Biochemist: The target is a DUF465 domain-containing protein from Alphaproteobacteria, and its site features a methionine where a helix gives way to a loop. The binder is a nanobody.

The target sequence: MGFELSPEEIEAFTAELARLREEHRDLDSAIDALERMGAINQIQVQRLKKRKLYLKDRITQIEDALTPDIIA

The starting design: QVQLVESGGGLVQAGGSLRLSCAASGRTSSITAMGWFRRAPGKEREFVATIFVKLGLTFYTDSVKGRFTISRDHAKNTVSLQMNSLRPEDTAVYYCAFVVLLNPDNPHDFRRYWGQGTRVTVSA

Here is the predicted structure of the unmutated complex.
């Protein structure tokens, strides 16, 4: 019951995954651009890198939840 | 594909203000960031400020934070740099730069385009 996803839960996770992937992609690009610019404010860059890692972990959790383990 | 026109440079006394502008022609949907760099005599070009279009975030080098404000004019694809409380060490050629995404499938495949530069001189 708590381990099986309803159709509504699958739809919600899929929408959340799309949002998280887009934000992760945008942060990844911005961090790269900032580093190539020689940005000096390393604290703000580190905060963005931490946010990017958080998004990656969350994406993995949702991907795992959407990929049921089918064992006969 | 992006052409940049800068204006607003000049001579100003310390403590004064200047506003730099840079207008882009071309496709704004491919521009991901707009910014300013500067090159002082005998030095390498250094980052001053940038604004990220999609994220809406702004970043400044520490030496100008609180004195300079980067802004974007959504109507004309123009980036501006309001420079207040100017100091002699702000004397440089200021370049606008636009970051353009070349490949929508690869967020790291971007290129910077540069303006011609506008000279700012801050006298003591």
């Amino acid at each position: 019951m708590g381990f099986e996803l309803s159709p509504e839960e699958i739809e919600a996770f899929t929408a959340e995954l799309a949002r998280l992937r887009e934000e992760h992609r945008d942060l990844d690009s911005a961090i790269d651009a900032l580093e190539r610019m020689g940005a000096i404010n390393q604290i703000q860059v580190q905060r963005l890198k931490k946010r990017k890692l958080y998004l990656k972990d969350r994406i993995t959790q949702i991907e795992d939840a959407l990929t049921p383990d089918i064992i006969a | 594909q992006v052409q940049l026109v800068e204006s607003g440079g000049g001579l100003v006394q310390a403590g004064g203000s200047l506003r730099l502008s840079c207008a882009a022609s071309g496709r704004t949907s491919s521009i991901t960031a707009m910014g300013w760099f500067r090159r002082a005599p005998g030095k390498e070009r250094e980052f001053v400020a940038t604004i990220f279009v999609k994220l809406g975030l702004t970043f400044y080098t520490d030496s100008v934070k609180g004195r300079f404000t980067i802004s974007r004019d959504h109507a004309k694809n123009t980036v501006s740099l309001q420079m207040n409380s100017l100091r002699p060490e702000d004397t440089a050629v200021y370049y606008c730069a636009f970051v353009v995404l070349l490949n929508p499938d690869n967020p790291h495949d971007f290129r910077r385009y540069w303006g011609q530069g506008t000279r700012v001189t801050v006298s003591a």

What surrounds that methionine?

Structural biologist: Target Met37 meets the binder's framework Phe37 and Phe47, and Thr50 of CDR2. More of CDR2 covers target Ala30, Leu34 and Leu48 and reaches the acidic Glu22 and Asp26, while CDR3 follows the helix from Arg25 to Arg36. Numbering is sequential along each chain, without an antibody scheme. All structures and binding effects here are inferred by computation, not observed.

Biochemist: What does L55Y do in CDR2?

Structural biologist: It is predicted to destabilize the complex. The leucine rests against target Asp26, and with tyrosine the binder cannot be placed reliably. The ring may be too bulky there.

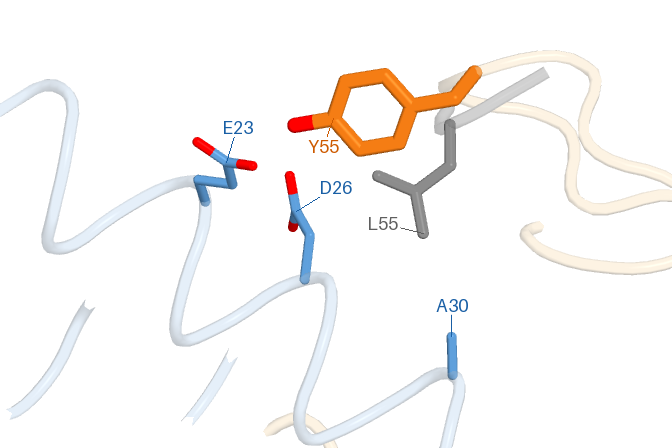
L55Y laid onto the earlier pose, with the old side chain gray, the new one orange, and target Glu23, Asp26 and Ala30 blue. These views use one predicted model apiece and draw its polar contacts as dashes; the text follows the consensus of the predictions, so the two can differ.

Biochemist: And F52L+K54R, in the same loop?

Structural biologist: A predicted gain, making this the best design so far. Leu52 keeps target Ala30 and Leu34 but gives up Ala33, while Arg54 retains the lysine's salt bridges to Glu22 and Asp26. Binder Ala97 now reaches target Met37, and binder Val99 reaches Ala33 and Arg36, though CDR3 lets go of Arg25. The smaller leucine may let the helix settle differently, but neither replacement can take the credit alone.

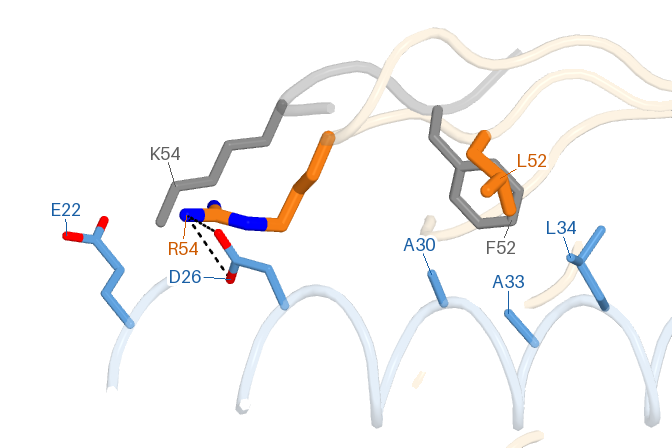
F52L+K54R with target Glu22, Asp26, Ala30, Ala33 and Leu34.

Biochemist: Building on that, what about H108Y in CDR3?

Structural biologist: The modelled interaction gets weaker. Histidine hydrogen-bonds to target Asp32, whereas tyrosine only leans on it. A larger ring probably fits this acidic patch poorly.

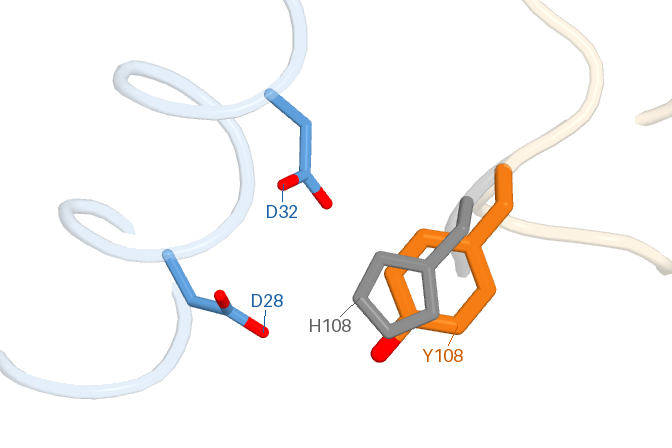
H108Y beside target Asp28 and Asp32.

Biochemist: How does L52V+L57I fare in CDR2?

Structural biologist: Predicted stability is about the same, so both leucines stay. Val52 still meets target Ala30 and Leu34, and either residue at 57 only grazes Leu48. These aliphatic exchanges seem tolerated.

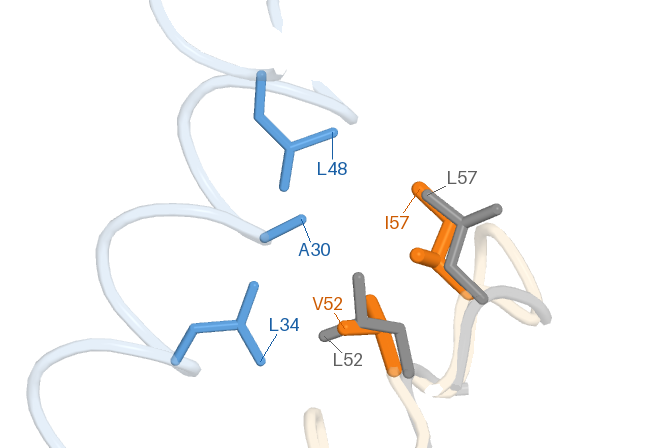
L52V+L57I with target Ala30, Leu34 and Leu48.

Biochemist: What about their neighbors, R54Y+L55I?

Structural biologist: That variant is a predicted loss. Arginine's salt bridges to target Glu22 and Asp26 vanish, and tyrosine finds no lasting partner. Ile55 keeps target Ala30 but loses Leu27. Removing a positive charge opposite two acids is a plausible cause, though the isoleucine may contribute.

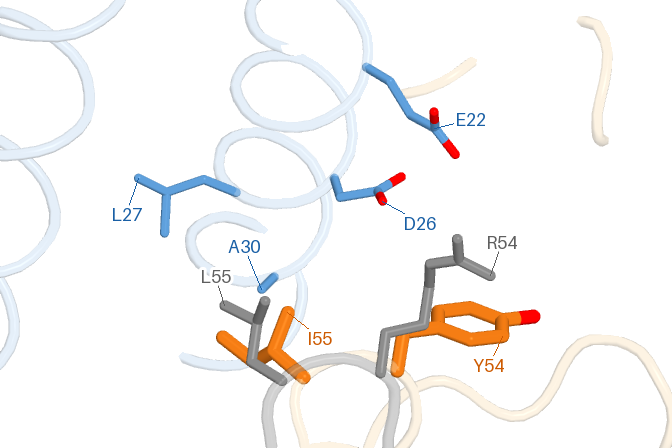
R54Y+L55I with target Glu22, Asp26, Leu27 and Ala30.

Biochemist: And M34V, in CDR1?

Structural biologist: It is predicted to destabilize the complex. Both side chains merely brush target Met37, so the contacts leave this unexplained.

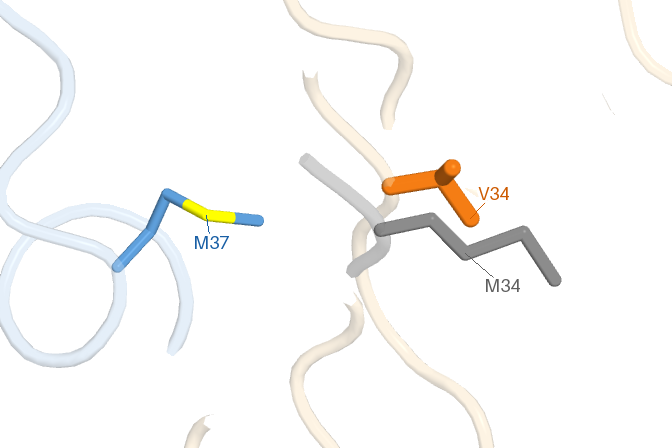
M34V near target Met37.

Biochemist: What happens with F59Y+A97V, spanning CDR2 and CDR3?

Structural biologist: The modelled interaction weakens. Phe59 lies against target Leu34, Gln44 and Leu48, but tyrosine keeps only Leu48. Val97 hardly reaches target Met37, which alanine contacts. The binder also shifts, separating its Leu52 from target Leu34 and its Val99 from Arg36 and Met37, despite new contacts elsewhere. Either the added hydroxyl or the branched valine could disturb this largely hydrophobic fit.

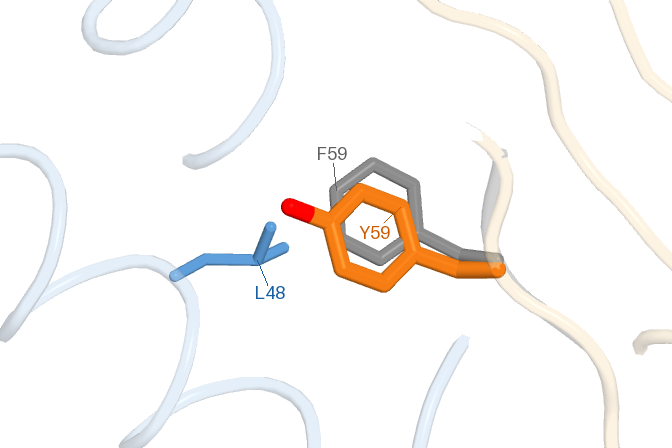
F59Y near target Leu48, with the old binder laid onto the new pose.

Biochemist: And A33Y+F110N, in CDR1 and CDR3?

Structural biologist: A large predicted loss. The binder's Ala33 sits at the fringe of target Ala33 and Met37, while its Phe110 covers Ser29, Asp32, Ala33 and Arg36. The variant has no dependable binding arrangement. Crowding by tyrosine, lost reach with asparagine, or both could be responsible.

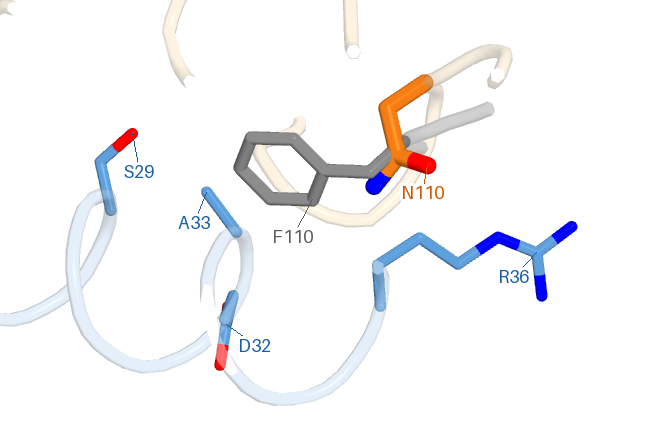
F110N laid onto the earlier pose, with target Ser29, Asp32, Ala33 and Arg36.

Biochemist: What does V99E do in CDR3?

Structural biologist: The modelled interaction is essentially unchanged, and valine stays. Glutamate preserves the contacts with target Ala33, Arg36 and Met37 and adds a salt bridge to Arg36. However, binder Phe110 and Arg112 lose their hydrogen bonds to Arg36 and Met37, perhaps cancelling the benefit.

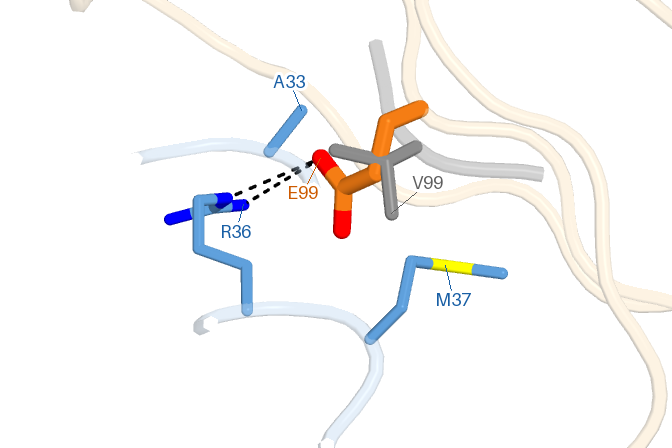
V99E with target Ala33, Arg36 and Met37.

Biochemist: How about T50M in CDR2?

Structural biologist: It is predicted to destabilize the complex. Threonine lightly touches target Leu34 and Met37, and methionine leaves the binder's placement uncertain. There may be too little room for a long side chain.

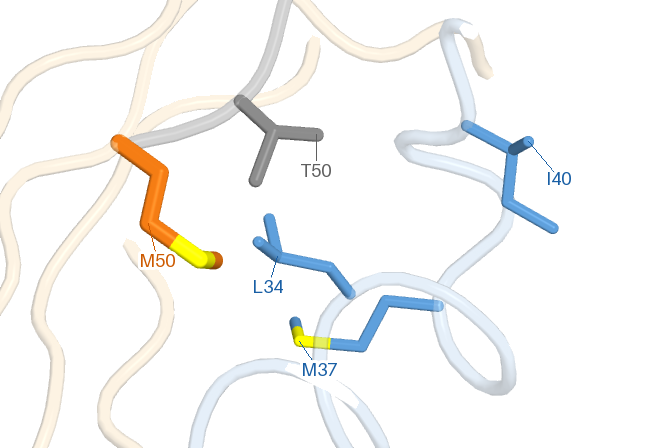
T50M with target Leu34, Met37 and Ile40.

Biochemist: And F59L, on its own?

Structural biologist: A predicted loss. Leucine holds target Leu48 but loses Leu34 and Gln44, as the tyrosine variant does. This suggests that phenylalanine's broad, nonpolar ring suits the span between those helices.

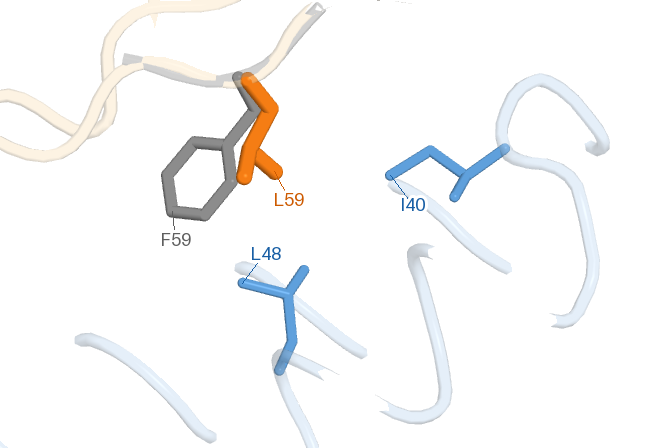
F59L near target Ile40 and Leu48, with the old binder laid onto the new pose.

Biochemist: What comes of A33L+R112E, in CDR1 and CDR3?

Structural biologist: Predicted stability holds level, so neither is carried forward. Binder Leu33 gains target Leu34, while Glu112 stays against Met37 without arginine's hydrogen bond to its backbone. The binder shifts, trading some contacts for others, apparently evenly.

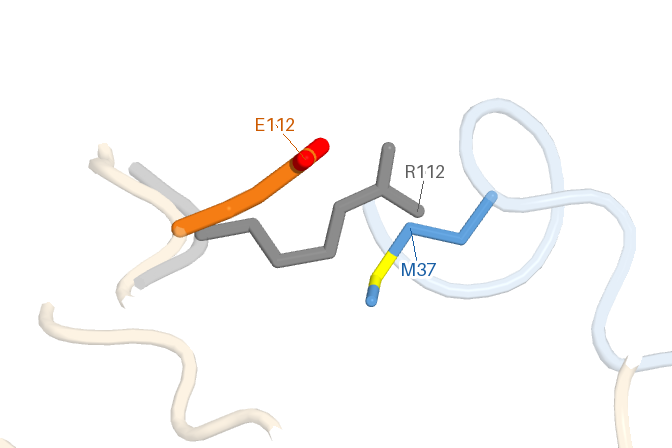
R112E beside target Met37, with the old binder laid onto the new pose.

Biochemist: And F110Q in CDR3?

Structural biologist: It is predicted to stabilize the complex, giving a new best design so far. Where the phenyl ring simply lies on the helix, glutamine hydrogen-bonds to target Asp32 and the backbone of Ser29. Its own backbone still bonds to Arg36. An amide with this reach seems to suit that polar surface. Binder Leu57, Phe59 and Pro107 also pick up target Leu48, Val45 and Arg25, respectively.

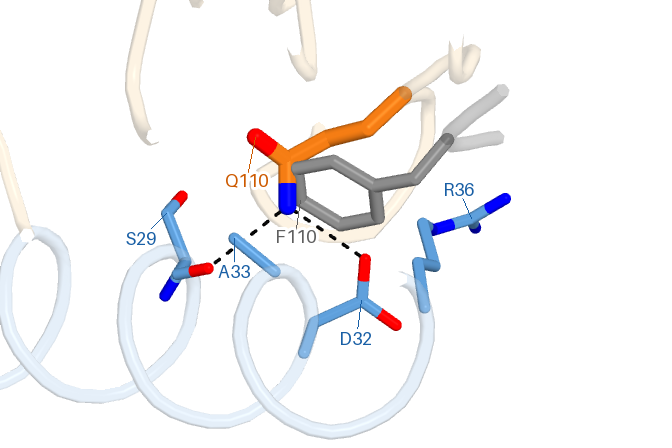
F110Q with target Ser29, Asp32, Ala33 and Arg36.

Biochemist: From there, what about R54K+R112M?

Structural biologist: The modelled interaction gets stronger, and both replacements join the best design so far. Lys54, the starting residue, keeps the salt bridge to target Asp26 but not Glu22. Met112 lies against target Arg36 and Met37 as arginine does, minus a hydrogen bond to the Arg36 backbone. Binder Thr32 gains target Ser29 and Ala33. Removing a positive charge beside Arg36 may help, but the two effects cannot be separated.

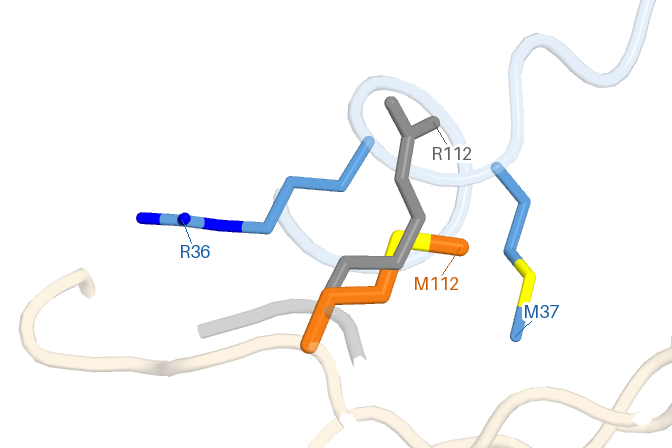
R112M beside target Arg36 and Met37.

Biochemist: What does P107K do in CDR3?

Structural biologist: It brings a predicted loss. Proline touches target Arg25, Asp28 and Ser29, and its backbone hydrogen-bonds to Ser29. Lysine forms a salt bridge with Asp28 but loses the rest, and binder His108 loses its own bond to Asp28. Proline's rigidity probably helps seat the loop.

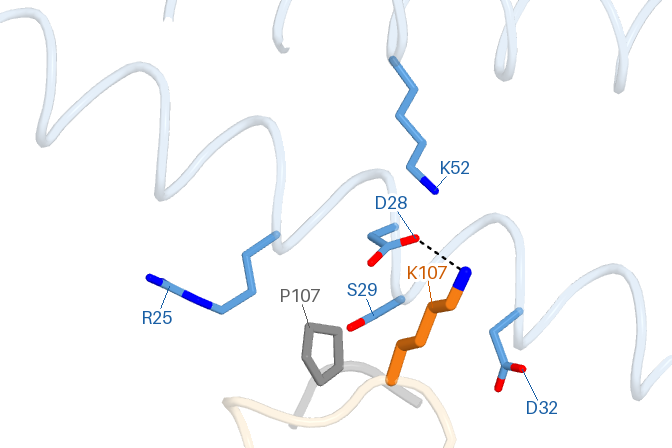
P107K with target Arg25, Asp28, Ser29, Asp32 and Lys52.

Biochemist: And H108T, next door?

Structural biologist: No appreciable change is predicted, so histidine stays. Threonine drops the hydrogen bond to target Asp28 but keeps the Asp32 contact and the backbone bond to Arg36. Taken with the tyrosine variant, this suggests that fit matters more here than histidine's hydrogen bond.

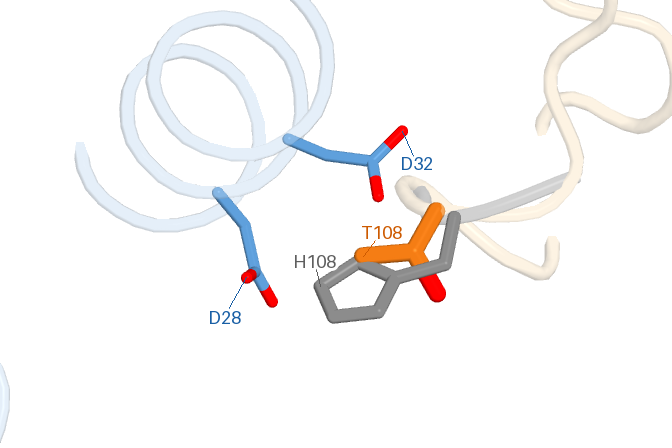
H108T beside target Asp28 and Asp32.

Biochemist: Which design is best overall?

Structural biologist: The one carrying F52L+F110Q+R112M. It shows a large predicted gain over the start, with moderate confidence in its modelled interface.

Its sequence: QVQLVESGGGLVQAGGSLRLSCAASGRTSSITAMGWFRRAPGKEREFVATILVKLGLTFYTDSVKGRFTISRDHAKNTVSLQMNSLRPEDTAVYYCAFVVLLNPDNPHDQRMYWGQGTRVTVSA

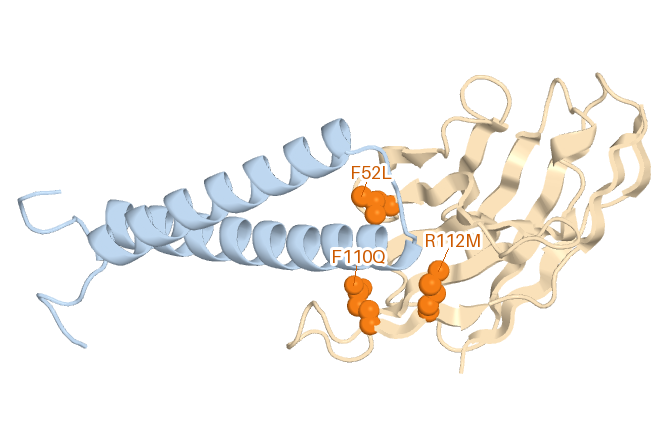
The final complex, with the target pale blue, the binder pale orange, and side chains that differ from the start as orange spheres.

Biochemist: So what does this target want from a binder?

Structural biologist: The predictions favor a hydrophobic center with polar partners along the helix. Binder Phe37, Phe47, Val99 and Met112 surround target Met37. An aliphatic residue at 52 covers target Ala30 and Leu34, phenylalanine at 59 spans Leu34 and Gln44, and leucine at 57 meets Leu48.

On the polar side, they favor lysine or arginine at 54 facing target Asp26, proline at 107, histidine or threonine at 108, and glutamine at 110 bonding to Ser29 and Asp32.

They disfavor tyrosine at binder positions 55 and 108, methionine at 50, valine at 34, and giving up Phe59 or Pro107. An added salt bridge brings no predicted gain in the variants where neighboring hydrogen bonds are lost with it.